# Nanobody substitutions against Sm protein F

The target is Sm protein F from the BOP clade.

Target sequence: MATVPVNPKPFLNNLTGKPVIVKLKWGMEYKGYLVSVDSYMNLQLANTEEYIDGQFSGNLGEILIRCNNVMYMRGVPEDTEIEDAE

Starting nanobody, numbered sequentially along the chain: EVQLVESGGGLVQTGDSLRLSCAASGSSLRPIEMAWFRQAPGKQRELVARVSIGNNIEYADFAKVRFTISRDTAKQTVYLQMSSLRPEDTAVYYCAVRYDYSAYWGQGTQVTVSS

This is the structural model for those sequences.
Amino acid sequence: MATVPVNPKPFLNNLTGKPVIVKLKWGMEYKGYLVSVDSYMNLQLANTEEYIDGQFSGNLGEILIRCNNVMYMRGVPEDTEIEDAE
Amino acid sequence: EVQLVESGGGLVQTGDSLRLSCAASGSSLRPIEMAWFRQAPGKQRELVARVSIGNNIEYADFAKVRFTISRDTAKQTVYLQMSSLRPEDTAVYYCAVRYDYSAYWGQGTQVTVSS
């Protein structure tokens, strides 16, 4: 079961402006910058790349991801915990 | 190639307002951060304000009350509204824009505030 914070909005707001990876329940991954999170927790990404099975599939630019499709979201890995503005 | 076009500077009197503009062009990506810096004669360049793609805004202490940064994402343009200007605000104001891997700087626009 995915963990559900008491209030997930602060976690998401801490990631706004930062690069993230969003994994969908359907298998694809999106790497982009988190622009905003709406009141329904839908995610707007910019400068977004799609990856399928770990391989780059295309540039999507700006997309909206419905929260019910998200398996997980994290800041850019490695090394960096997260908030690397580069 | 990314180009930055700054405008809005000039000579004004103490107490006046000015609005600086900086438009970025030449990239299909959205800017990750847009910012204003200034450099007064004999001083180091210093941050005035910055705004991220996620709309997180930071002001230098001297700017918090009198200056407002804003942007128009459709035009890739950042603004600096300066009010209650003082002679110590006299400086060259630089626009800066960062994408994933690179930052770009404008040529600067002079703001001169006479007493």
């Amino acid at each position: 079961m995915a963990t559900v914070p008491v209030n997930p909005k602060p976690f998401l707001n801490n990631l706004t402006g930062k690069p993230v990876i969003v994994k969908l329940k359907w298998g694809m991954e999106y790497k982009g910058y988190l622009v905003s999170v709406d009141s329904y927790m839908n995610l707007q990404l910019a400068n977004t790349e799609e990856y399928i099975d770990g391989q780059f599939s295309g540039n999507l630019g700006e997309i909206l991801i419905r929260c019910n499709n998200v398996m997980y979201m994290r800041g850019v890995p490695e090394d960096t915990e997260i908030e690397d503005a580069e | 190639e990314v180009q930055l076009v700054e405008s809005g500077g000039g000579l004004v009197q103490t107490g006046d307002s000015l609005r600086l503009s900086c438009a970025a062009s030449g990239s299909s990506l959205r800017p990750i951060e847009m910012a204003w810096f200034r450099q007064a004669p004999g001083k180091q360049r210093e941050l005035v304000a910055r705004v991220s793609i996620g709309n997180n805004i930071e002001y230098a202490d001297f700017a918090k009350v009198r200056f407002t940064i804003s942007r128009d994402t459709a035009k890739q343009t950042v603004y600096l509204q300066m009010s209650s200007l003082r002679p110590e605000d006299t400086a060259v104001y630089y626009c800066a824009v960062r994408y994933d891997y690179s930052a770009y700087w404008g040529q600067g626009t002079q703001v001169t505030v006479s007493s």

Every structure and binding outcome here was computed, and none was measured.

## N56D and R98Y

The first mutant combined N56D in CDR2 with R98Y in CDR3, and its modelled interaction was weaker than the starting design's. N56 had hydrogen-bonded to the backbone of target T16, while R98 had no consistent partner. The mutant could not be placed reliably, so neither substitution could be singled out. The start remained the running best.

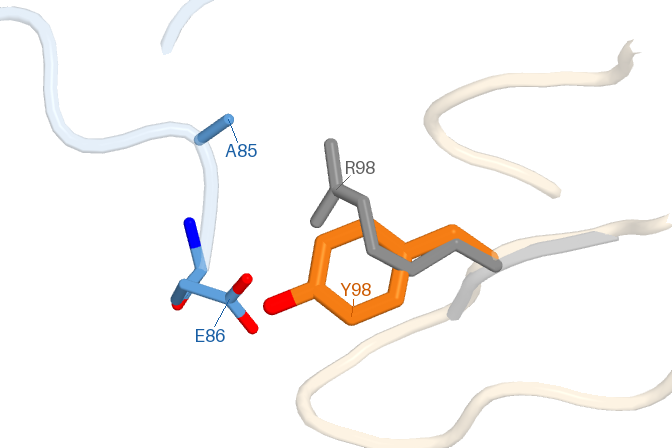
R98Y overlaid on the earlier pose near target A85 and E86, with the old side chain gray, the new one orange and target residues blue. Each close-up shows one of several predicted models, with close polar atoms joined by dashes; some don't hold up in repeat predictions, and the text doesn't count them.

## I32F

With I32F in CDR1, the design came out behind in the prediction. Isoleucine had rested against target Y33, and the phenylalanine mutant had no dependable binding pose. Aromatic rings can pair well, but there may have been too little room for another here.

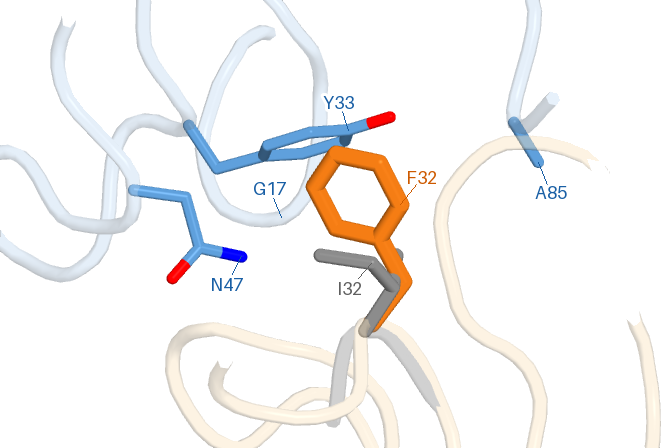
I32F overlaid on the earlier pose, with target G17, Y33, N47 and A85.

## I32R and I53V

Pairing I32R with I53V in CDR2 weakened the modelled interaction. I32 had touched target Y33, and I53 had covered target G17 and V35. The substitutions put a long, charged side chain at one hydrophobic contact and shortened the other. Either could explain why the pose became uncertain.

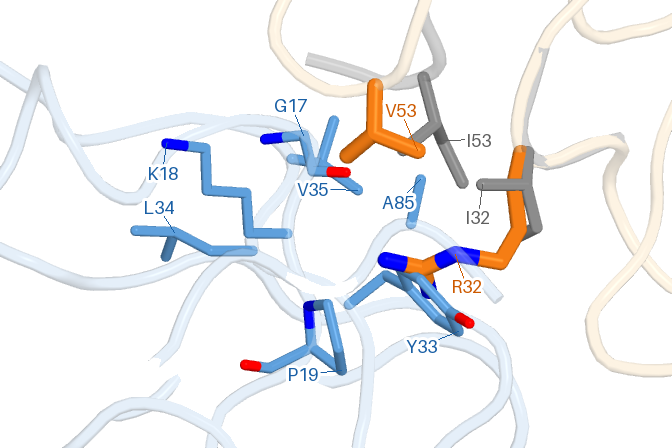
I32R and I53V overlaid on the earlier pose, with target residues including G17, Y33 and V35.

## I32V

The I32V mutant came out ahead in the prediction and became the running best. Valine kept the contact with target Y33, although binder N56 lost its hydrogen bond to the target T16 backbone. The contacts alone did not explain the gain. Valine is branched like isoleucine but one carbon smaller, and may have fitted more easily.

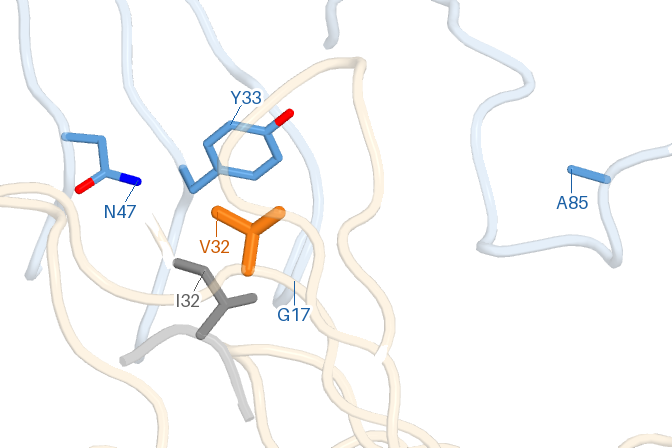
I32V with target G17, Y33, N47 and A85.

## L29N, S52T and D100N

L29N in CDR1, S52T in CDR2 and D100N in CDR3 together strengthened the modelled interaction, and all three were carried forward. N29 lay against target N47 as leucine had, and T52 gave up serine's faint contact with target G17.

Where D100 had only grazed target Y33, N100 settled against target N47 and hydrogen-bonded to its backbone and side chain. Binder Y101 also gained a hydrogen bond and close contact with target E49. An amide can donate hydrogen bonds that aspartate cannot, and carries no charge to repel nearby acids. That offered a plausible explanation, though this mutant did not isolate D100N.

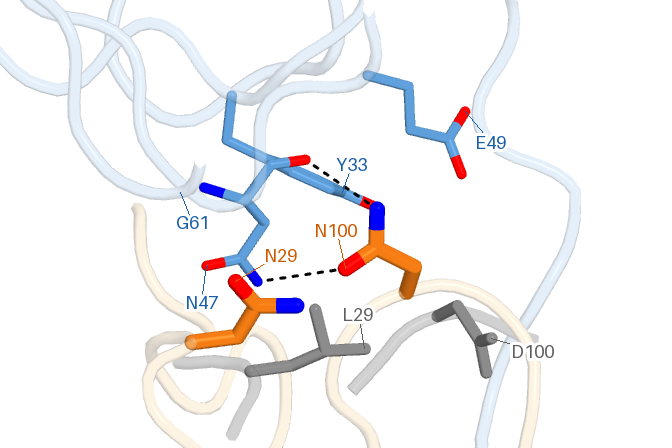
D100N and L29N with target Y33, N47, E49 and G61.

## E33G, R50I and Y99A

The mutant carrying E33G in CDR1, R50I in CDR2 and Y99A in CDR3 fell far behind the running best in the prediction. Binder E33 had touched target E81 and I82, R50 had touched target E81, and both had hydrogen-bonded to the target I82 backbone. Y99 had only brushed target N47. No reliable pose emerged. Losing both polar side chains that held the target's tail may have mattered, but the three effects could not be separated.

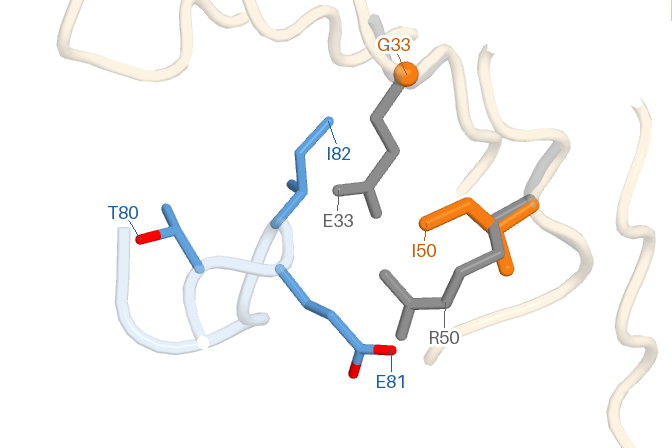
E33G and R50I overlaid on the earlier pose, with target T80, E81 and I82.

## Y99L

On its own, Y99L made the modelled interaction weaker. Tyrosine's light touch on target N47 disappeared, and binder Y101 no longer nestled against target E49. The ring at 99 may have helped to shape CDR3 despite making little contact itself.

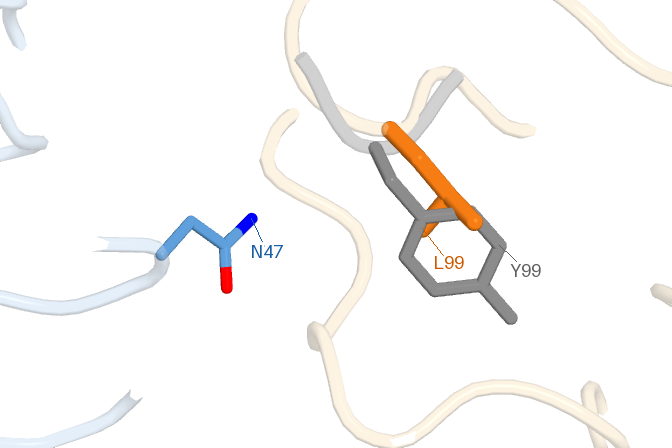
Y99L with target N47.

## V97L and N100W

Two CDR3 substitutions, V97L and N100W, left the modelled interaction much weaker. L97 skimmed target I82 as valine had. W100 spread over target P19, K31, G32, Y33 and N47, keeping the hydrogen bond to the N47 backbone but losing the one to its side chain.

Binder R98 gained a salt bridge to target E78, but Y101 lost its hold on target E49 and binder R30 left target V35. The bulky ring may have displaced useful contacts, although V97L could also have contributed.

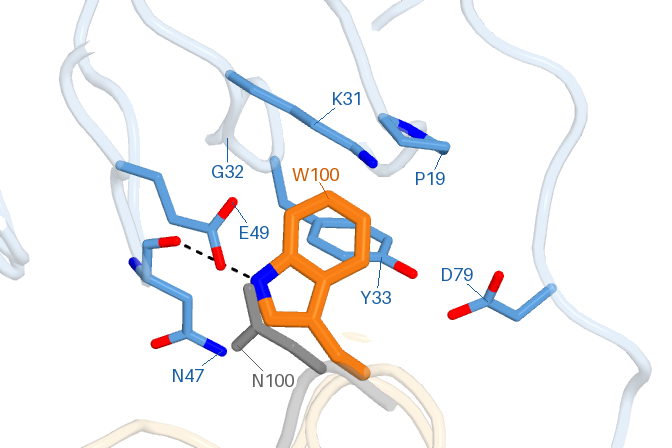
N100W with target residues including P19, K31, Y33, N47 and E49.

## N100G

N100G came out behind in the prediction. Glycine lost asparagine's hydrogen bonds to target N47 and only grazed target Y33 and D79. Hydrogen bonds from binder R98 to target Y33 and from binder Y101 to target E49 also went, as did binder R30's contact with target A46. This suggested that the amide both gripped the target and steadied its neighbours.

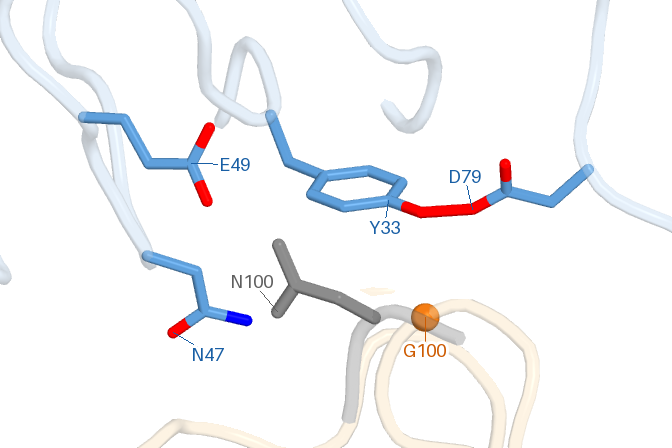
N100G with target Y33, N47, E49 and D79.

## Y101D

The modelled interaction got weaker with Y101D in CDR3. Tyrosine had hydrogen-bonded to target K31 and E49 and leaned on E49, whereas aspartate made only glancing contact with target Y33 and T80. It was probably too short, and its charge ill suited to a neighbouring glutamate.

Binder N100 lost its bond to the target N47 backbone, and binder R30 left target V35 and A46. New contacts from binder R98 to target E78 and from N100 to target Y33 did not compensate.

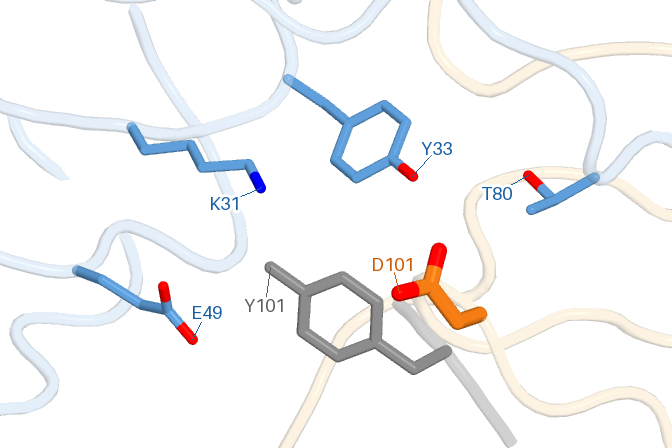
Y101D with target K31, Y33, E49 and T80.

## G54V

G54V in CDR2 left the modelled interaction about the same and was not kept. Glycine had scarcely reached target G17, while valine lay against target T16, G17 and V35. Binder N100 gained contact with target Y33, but binder I53 lost it, and binder R30 left target V35 and A46. The gains and losses appeared to cancel.

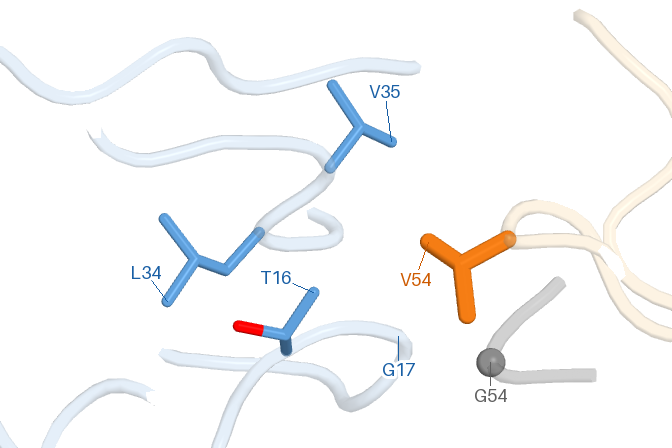
G54V with target T16, G17, L34 and V35.

## V97K

With V97K, the design dropped far behind in the prediction. Valine had been in marginal contact with target I82, and the lysine mutant had no trustworthy pose. So small a contact did not explain the loss. A long, charged side chain may have disturbed the base of CDR3.

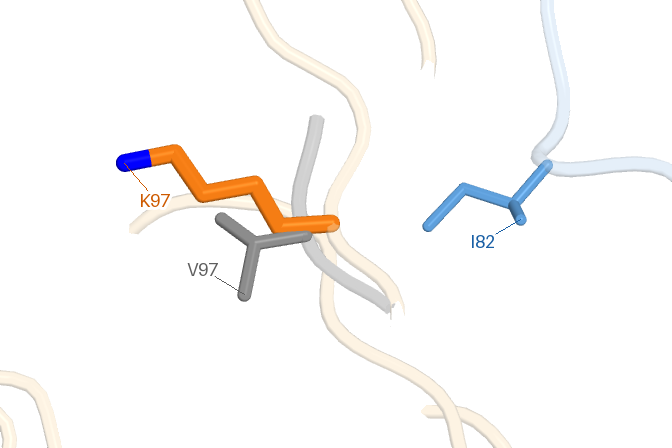
V97K overlaid on the earlier pose, with target I82.

## Y101W

Y101W weakened the modelled interaction sharply. Tryptophan rested on target K31 but reproduced neither tyrosine's hydrogen bonds to target K31 and E49 nor its close contact with E49. Binder N100 again lost its bond to the target N47 backbone, and binder R30 left target A46. Together with Y101D, this suggested that the site favored tyrosine's particular shape and hydroxyl tip.

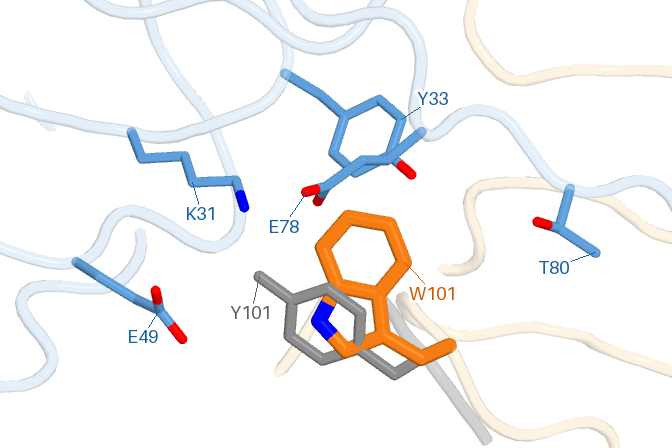
Y101W with target K31, Y33, E49, E78 and T80.

## R50N and R98K

The mutant with R50N and R98K came out ahead in the prediction and became the running best. R50 had touched target E81 and hydrogen-bonded to the target I82 backbone, whereas N50 had no lasting contact. K98 kept arginine's bond to the target T80 backbone and its contacts with T80 and I82. It gave up a hydrogen bond to target Y33, but formed a salt bridge with target E78 and reached target E81.

Elsewhere, binder N100 gained contact with target Y33, binder R30 left target V35 and A46, and binder E33 left target E81. Lysine's slimmer charged tip may have suited the acidic tail, but neither substitution was tested alone.

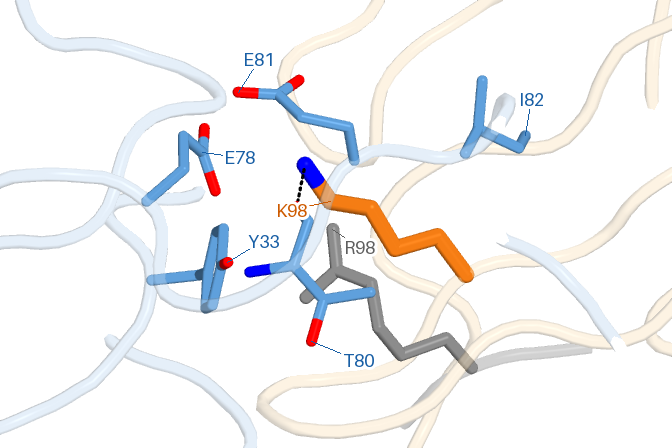
R98K with target Y33, E78, T80, E81 and I82.

## V32W

The modelled interaction became much weaker with V32W. Valine had sat against target Y33, and the tryptophan mutant could not be positioned with confidence. As with phenylalanine, and possibly arginine, the likely problem was too much bulk in a tight space.

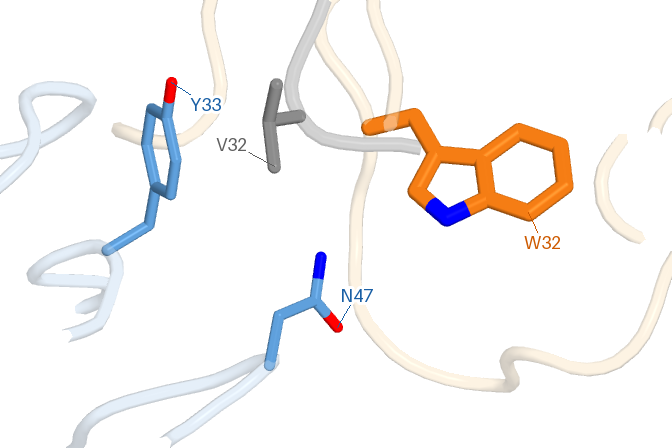
V32W overlaid on the earlier pose, with target Y33 and N47.

## R30I, N100D and A103P

Combining R30I in CDR1 with N100D and A103P in CDR3 put the design far behind in the prediction. R30 had formed a salt bridge with target E62 and a backbone hydrogen bond to target N47. N100 had bonded to target N47, and A103 had touched target A85 and paired backbone to backbone with target E86.

No convincing pose remained. Isoleucine cannot form a salt bridge, aspartate lacks the amide donor, and proline has no backbone NH, so any of the three could have contributed.

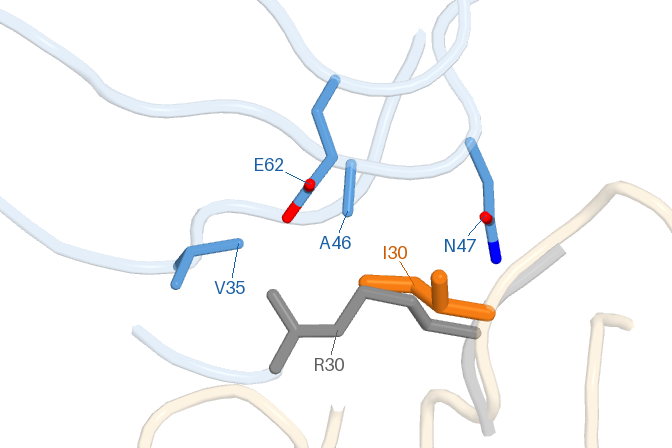
R30I with target V35, A46, N47 and E62.

## S102N

S102N in CDR3 made no real difference to the prediction and was not carried forward. Both small polar side chains only brushed target T80. Binder A103 and W105 gained contact with target I82, without an evident benefit.

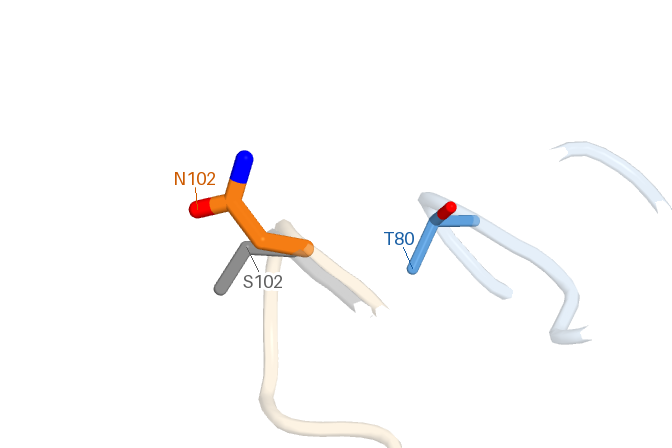
S102N with target T80.

## I53P

The I53P mutant had a much weaker modelled interaction than the running best. Isoleucine had spanned target G17, Y33 and V35, and with proline the pose was uncertain. Proline has less reach and restricts the backbone, so it may have both uncovered this patch and bent CDR2.

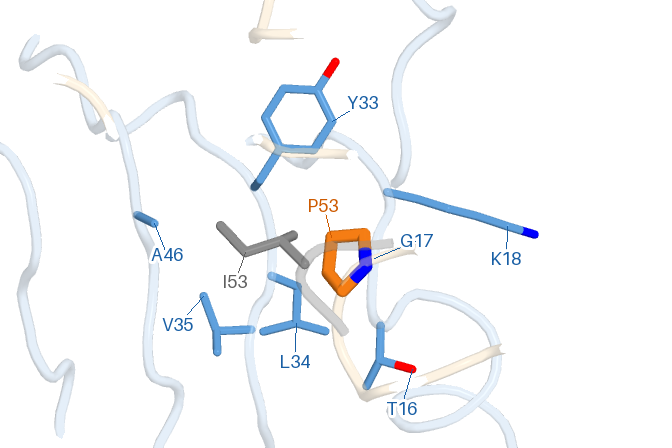
I53P overlaid on the earlier pose, with target residues including G17, Y33 and V35.

## I53S

I53S also came out far behind in the prediction. No reliable pose was found once small, polar serine replaced the isoleucine lying across target G17, Y33 and V35. Serine lacks proline's rigid ring, so lost hydrophobic coverage was the simplest explanation for both mutants, and was consistent with the earlier one containing I53V.

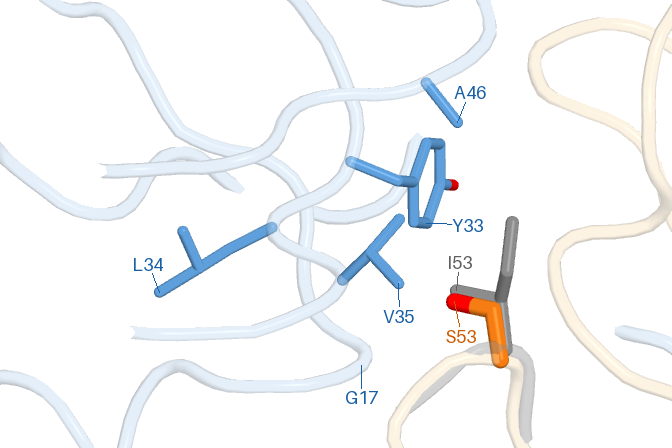
I53S overlaid on the earlier pose, with target G17, Y33, L34, V35 and A46.

## The final design

The best design overall carried L29N, I32V, R50N, S52T, R98K and D100N. Its modelled interaction was far stronger than that of the start, and its interface was predicted with confidence.

Final sequence: EVQLVESGGGLVQTGDSLRLSCAASGSSNRPVEMAWFRQAPGKQRELVANVTIGNNIEYADFAKVRFTISRDTAKQTVYLQMSSLRPEDTAVYYCAVKYNYSAYWGQGTQVTVSS

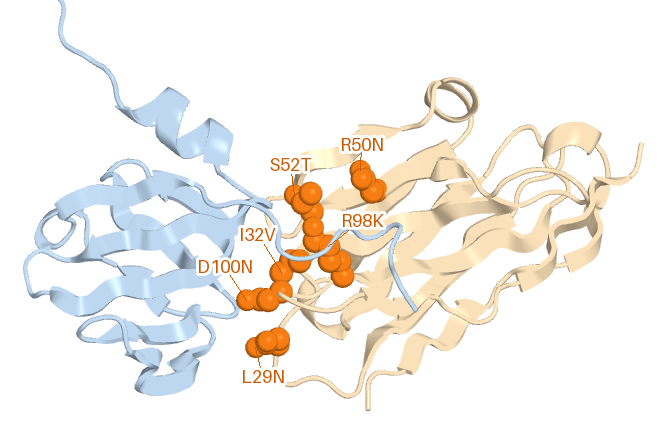
The whole final complex, with the target pale blue, the binder pale orange and side chains that differ from the start as orange spheres.

## What this target wants from a binder

On the target's strands, the predictions favored well-fitted hydrophobic side chains: a small valine at binder position 32 against target Y33, and isoleucine at 53 across target G17, Y33 and V35. Beside these they favored specific polar partners, with binder N100 hydrogen-bonding to target N47 and binder Y101 to target E49. Binder N29 and R30 also met target N47, and R30 paired with target E62, although neither position was tested alone.

The target's acidic tail formed the other part of the modelled interface. Binder K98 paired with target E78 and the T80 backbone. Binder E33, A96 and framework F37 gathered around target I82, while binder A103 and framework W105 made backbone hydrogen bonds with target E86.

The predictions argued against large side chains at binder position 32, proline or serine at 53, lysine at 97, leucine at 99, glycine at 100, and aspartate or tryptophan at 101. Extra contact at 54, or in the mutant with tryptophan at 100, brought no predicted gain when existing contacts were lost along the way.